The starting design is a 90-residue helical minibinder set against an OmpR/PhoB-type domain-containing protein from Blautia.

Target sequence: MKDRRRCFGKMQMEEKQHLLIRKGREVRIGPYEFEVLFYMLEHIGAVVSREEINEALPSRKRDGGRNVDSHIKNLRRRLDMHDVILSVRSVGYRIDEEKFYRKVTGKDF

Starting binder sequence: SREEAEEALRRLEELQDELPRVTFGNAAAFADRLLEVSRRYRINRRLERPLEKARRKLEDPRFEEPLEDIVAELAFLSGMMIVRVLQAMQ

Every structure and outcome here is a computed estimate, and none has been measured.

Binder helix 4 forms most of the interface. Its F76 lies among target F8, F100, Y101, V104 and T105, while its M80 and V83 also cover target F8. Its A72 and A75 sit close to the target loop at G9. Binder helix 1 runs beside a target strand, where binder E13 pairs with target R4 and R6. Each trial makes one or two swaps in the template, meaning the best design so far.

## Trial 1: E73→V and A75→S

In helix 4, E73 forms a salt bridge with target K107, and A75 rests against target C7 and G9. At first look, the swaps seem to help predicted binding, and both enter the template.

V73 only grazes target Y101, T105 and K107, and binder D69 takes over the salt bridge. S75 hydrogen-bonds to the backbone of target G9. A small hydroxyl may suit this close approach to a loop, though neither swap is tested alone.

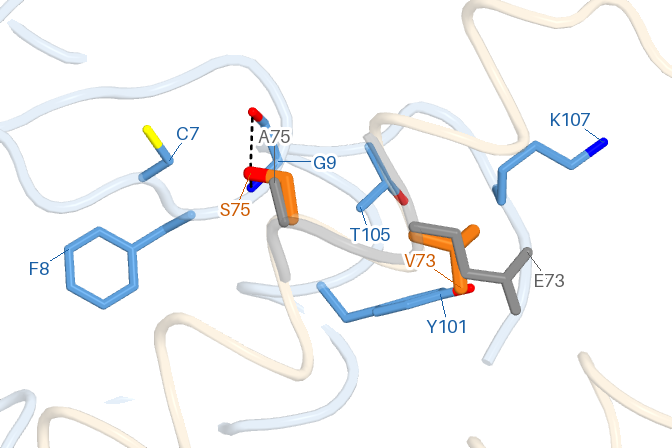
A75→S and E73→V near target G9, Y101, T105 and K107, with old side chains gray, new ones orange and target residues blue. In every panel, a dashed line is a polar contact in that particular model; the discussion ignores those that don't recur across predictions.

## Trial 2: D69→V and I82→Q

Binder D69 pairs with target K107, and I82, further along helix 4, leans on target R6. The swaps are likely a setback for modelled binding, so the template stands.

V69 hardly reaches target K107, while Q82 still meets target R6. The binder shifts, and its helix 1 loses contacts with target R6 and C7. Either the lost charge or the more polar side chain at 82 could be responsible.

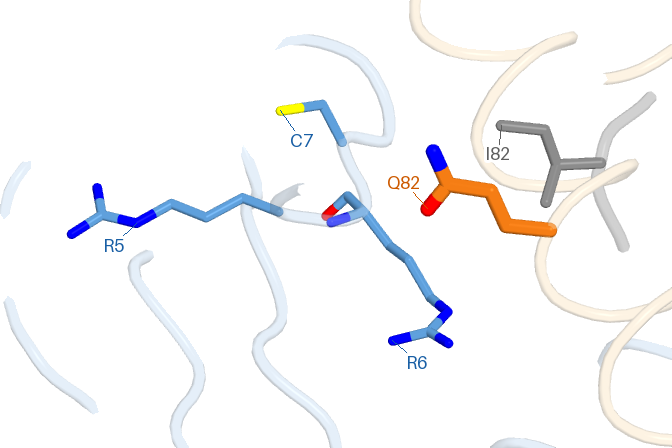
I82→Q beside target R5, R6 and C7.

## Trial 3: A72→L and V73→L

Binder A72 fits against target K10 and T105, and V73 skims target Y101, T105 and K107. With both leucines in place, the binder is predicted to bind far worse, and they are dropped.

L72 meets target G9 and K10, and L73 meets target Y101, but binder L19, E65 and E68 lose contacts. The added bulk plausibly keeps helix 4 from seating closely.

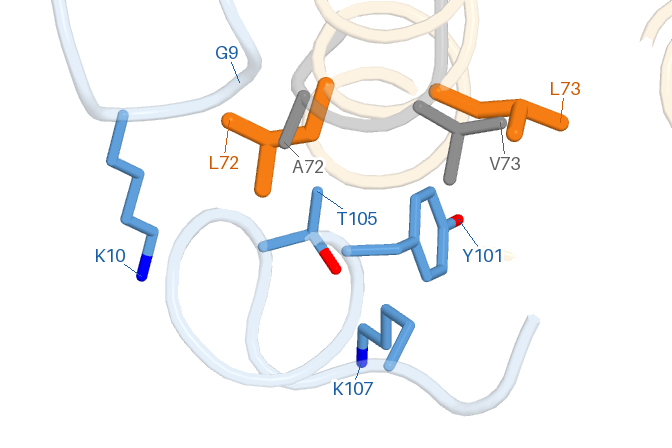
A72→L and V73→L with target G9, K10, Y101, T105 and K107.

## Trial 4: F76→Y and V83→S

Binder F76 occupies the hydrophobic patch around target F100 and Y101, and V83 touches target F8 and E42. The computed outcome is a large loss of binding, and neither swap is kept.

Y76 and S83 hydrogen-bond to the target backbone at E97 and L41, respectively, but both lose their packing against target F8. The new bonds probably fail to repay the cost of placing hydroxyls on a nonpolar surface.

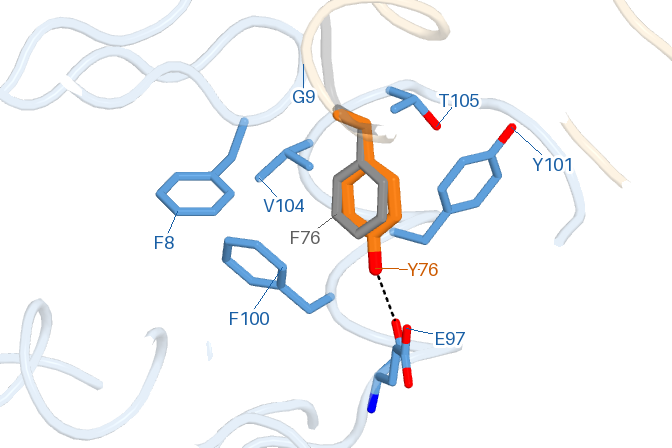
F76→Y among target F8, E97, F100, Y101, V104 and T105.

## Trial 5: E13→R and Q87→A

E13 in helix 1 forms salt bridges with target R4 and R6, and Q87 in helix 4 hydrogen-bonds to target H43. The pair seems to hurt predicted binding severely and is discarded.

The binder can no longer be placed reliably, so its new contacts are unknown. Repulsion between R13 and the target arginines is a reasonable suspect, although alanine also removes the hydrogen-bonding group at 87.

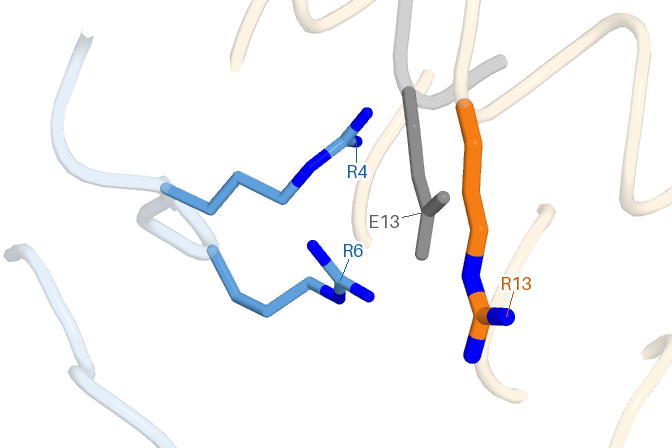
E13→R with target R4 and R6.

## Trial 6: I82→M and Q87→M

Binder I82 lies against target R6, and Q87 bonds to target H43. The methionines are likely a major setback for predicted binding, and the template is unchanged.

M82 still touches target R6, and M87 lies on target E42 and H43 without the hydrogen bond. Binder E13 also loses its bridge to target R6. Both trials that replace Q87 fare badly, suggesting that its amide matters, but each includes another swap.

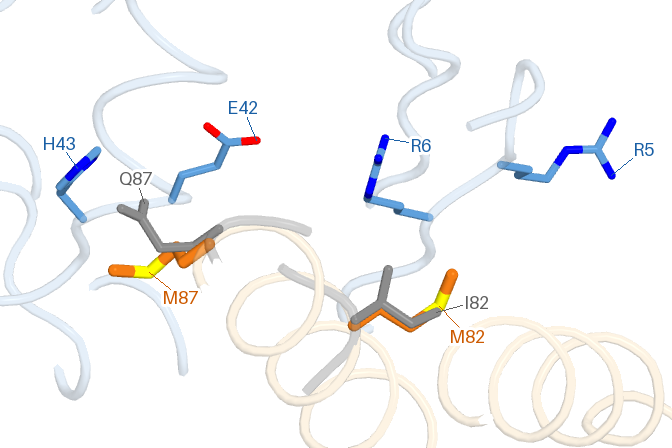
Q87→M and I82→M near target R5, R6, E42 and H43.

## Trial 7: D17→E

D17 in helix 1 forms a salt bridge with target R4. With glutamate here, the binder is expected to bind worse, so aspartate stays.

E17 finds no lasting partner, and binder E13 stops packing against target R4. Since the charge is the same, the extra methylene presumably positions the carboxylate less well.

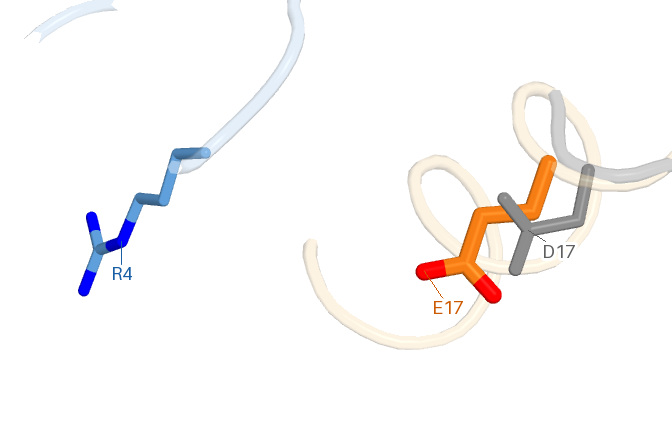
D17→E beside target R4.

## Trial 8: E14→Q and Q16→Y

In helix 1, E14 has no consistent target contact, while Q16 touches target C7 and hydrogen-bonds to its backbone. The predicted result is a loss of binding, and both swaps are set aside.

Q14 remains out of contact. Y16 spreads along target R5, R6 and C7 and bonds to the strand's backbone, but binder E13 loses its salt bridges to target R4 and R6. The ring may gain its contacts at that neighbour's expense.

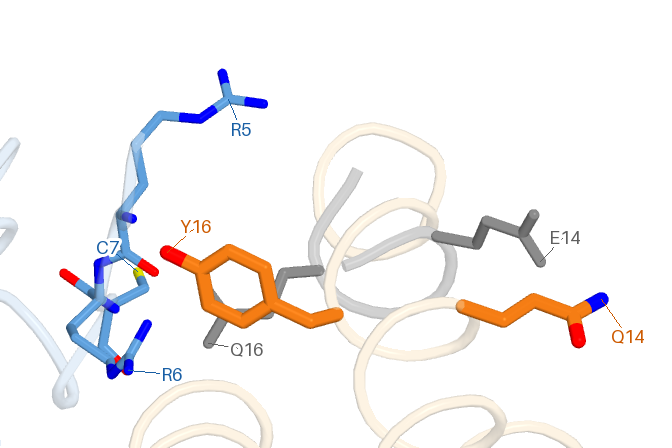
Q16→Y and E14→Q with target R5, R6 and C7.

## Trial 9: L47→A and F76→W

L47 in helix 3 brushes target E97, and binder F76 sits in the target's hydrophobic patch. These swaps appear to weaken modelled binding and are not carried forward.

A47 makes no stable contact. W76 reaches target E97 and F109 but gives up target F8 and V104. As with tyrosine, a larger ring may fit the patch less well, although the swap at 47 could also contribute.

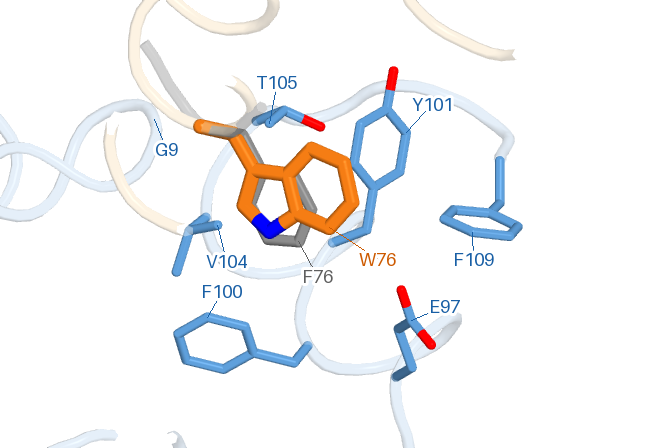
F76→W among target E97, F100, Y101, V104, T105 and F109.

## Trial 10: A72→Q

Binder A72 nestles against target K10 and T105. Glutamine is likely a large step back in predicted binding, and alanine is retained.

Q72 touches only target K10, and binder E68 loses its salt bridge to that lysine. This lone swap supports the inference from leucine that position 72 has little room.

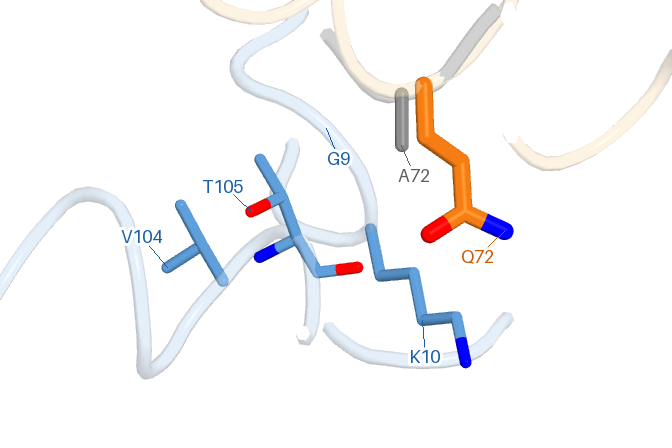
A72→Q near target G9, K10, V104 and T105.

## Trial 11: D17→N

Binder D17, which pairs with target R4, becomes a neutral residue of similar size. With this swap, computed binding is worse, and the template holds.

N17 makes only glancing contact with target R5. Taken with the glutamate result, this suggests that both charge and length matter at position 17.

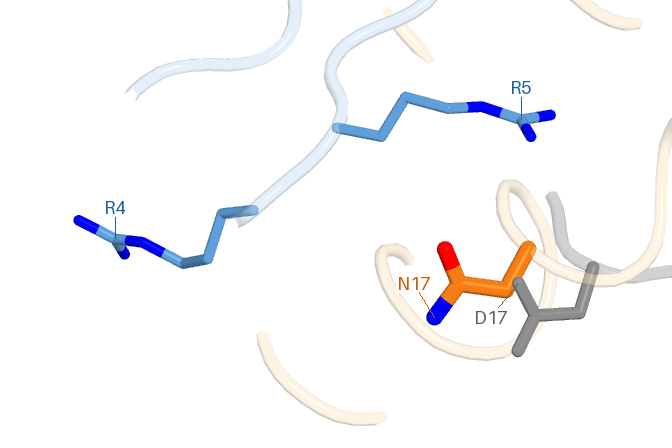
D17→N beside target R4 and R5.

## Trial 12: P50→M

P50 in helix 3 rests on target F109. The modelled outcome is a gain in binding, and M50 joins the template.

M50 also rests on target F109. Binder D69 and R84 gain salt bridges to target K10 and E97, respectively, while binder E13 and D17 lose theirs to target R4, so those particular pairings seem dispensable. Methionine may offer the ring a more adaptable surface, and removing proline may steady the helix.

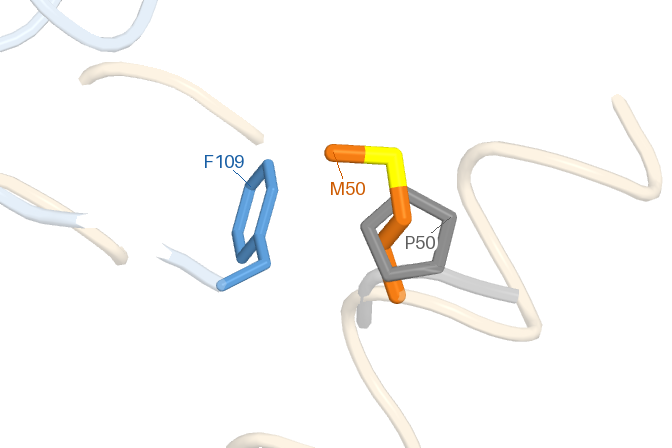
P50→M beside target F109.

## Trial 13: R46→K and L86→E

R46 in helix 3 pairs with target E97, and L86 in helix 4 lightly touches target R4, R6 and E42. The swaps seem to help predicted binding greatly, and both are adopted.

K46 lies against target F109. E86 forms salt bridges with target R4 and R6, despite the like charge of target E42 nearby. An acid facing these arginines is an attractive explanation, but K46 may share the credit.

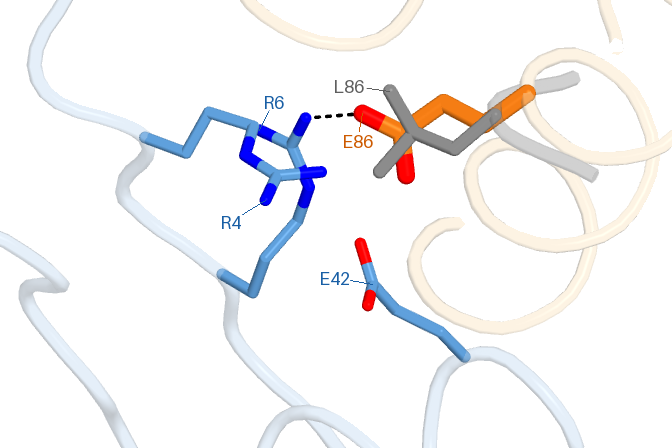
L86→E with target R4, R6 and E42.

## Trial 14: S75→A and E86→L

Binder S75 bonds to the backbone of target G9, and E86 pairs with target R4 and R6. Restoring the starting residues is likely a severe setback for computed binding, so S75 and E86 remain.

A75 touches target G9 without a hydrogen bond, and L86 merely grazes target R6 and E42. The lost polar interactions probably explain the decline, though their shares cannot be separated.

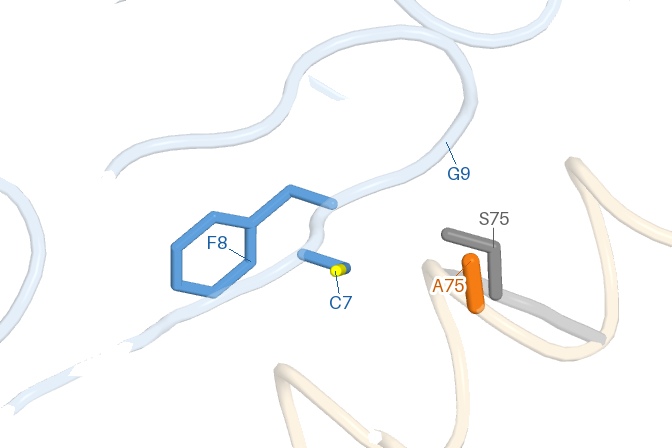
S75→A near target C7, F8 and G9.

## Trial 15: K46→W

Binder K46 lies against target F109. With tryptophan in its place, the binder is predicted to bind much worse, and lysine is kept.

W46 settles on target E97 and E98. Target F109 loses binder M50 and instead meets binder K53, K57 and F63. A bulky neutral ring may suit this acidic neighbourhood less well than lysine or arginine, and it appears to disturb the nearby packing.

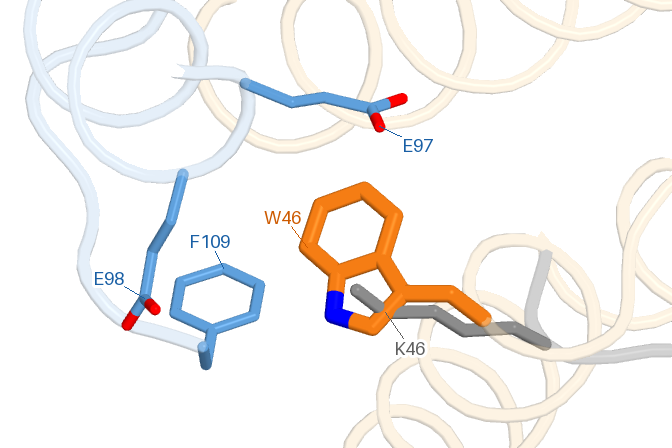
K46→W with target E97, E98 and F109.

## Trial 16: A72→E and S75→H

Binder A72 contacts target G9, K10 and T105, and S75 bonds to the backbone of target G9. The predicted outcome is a large loss of binding, and neither swap is taken up.

No dependable arrangement of the complex emerges, so contacts cannot explain the result. Crowding at the target loop would agree with the results for leucine and glutamine at binder position 72.

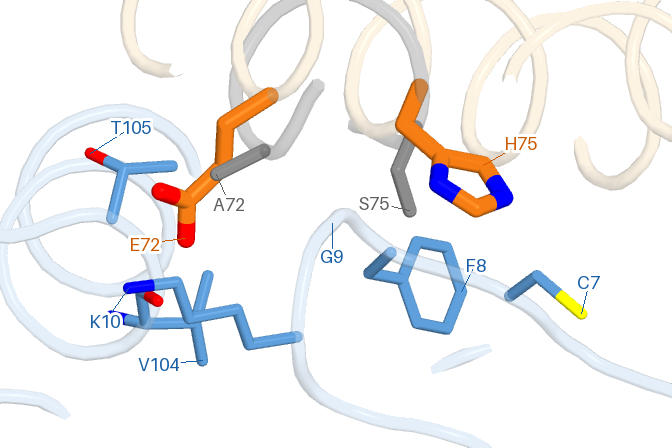
A72→E and S75→H near target C7, F8, G9, K10, V104 and T105.

## The resulting design

The best design is the template from trial 13, which carries R46→K, P50→M, E73→V, A75→S and L86→E. It is predicted to bind far better than the start, and its interface is modelled with confidence.

Final binder sequence: SREEAEEALRRLEELQDELPRVTFGNAAAFADRLLEVSRRYRINRKLERMLEKARRKLEDPRFEEPLEDIVAVLSFLSGMMIVRVEQAMQ

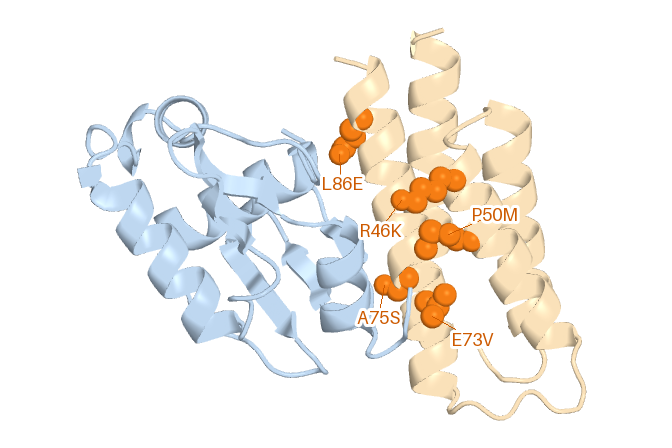
The whole final complex, with the target pale blue, the binder pale orange and the side chains that differ from the start as orange spheres.

The predictions favor a nonpolar centre on binder helix 4, with F76 against target F100, Y101, V104 and T105, and with M80 and V83 over target F8. Beside the target's G9 loop they favor small binder residues: alanine at 72 and serine, which can bond to the backbone, at 75. From helix 3, K46 and M50 cover target F109.

Around this centre, the favored binder offers acids to the target's basic residues. Binder E13, D17 and E86 face target K2, R4, R5 and R6, while binder E65, E68 and D69 face target K10 and K107. Binder Q16 and Q87 add hydrogen bonds to the target backbone at C7 and E42.

Single swaps argue against a larger residue at binder position 72, tryptophan at 46, and a longer or neutral replacement for D17. Paired swaps add more tentative warnings against a positive charge at 13, larger rings at 76, a polar residue at 83, and nonpolar residues at 86 or 87.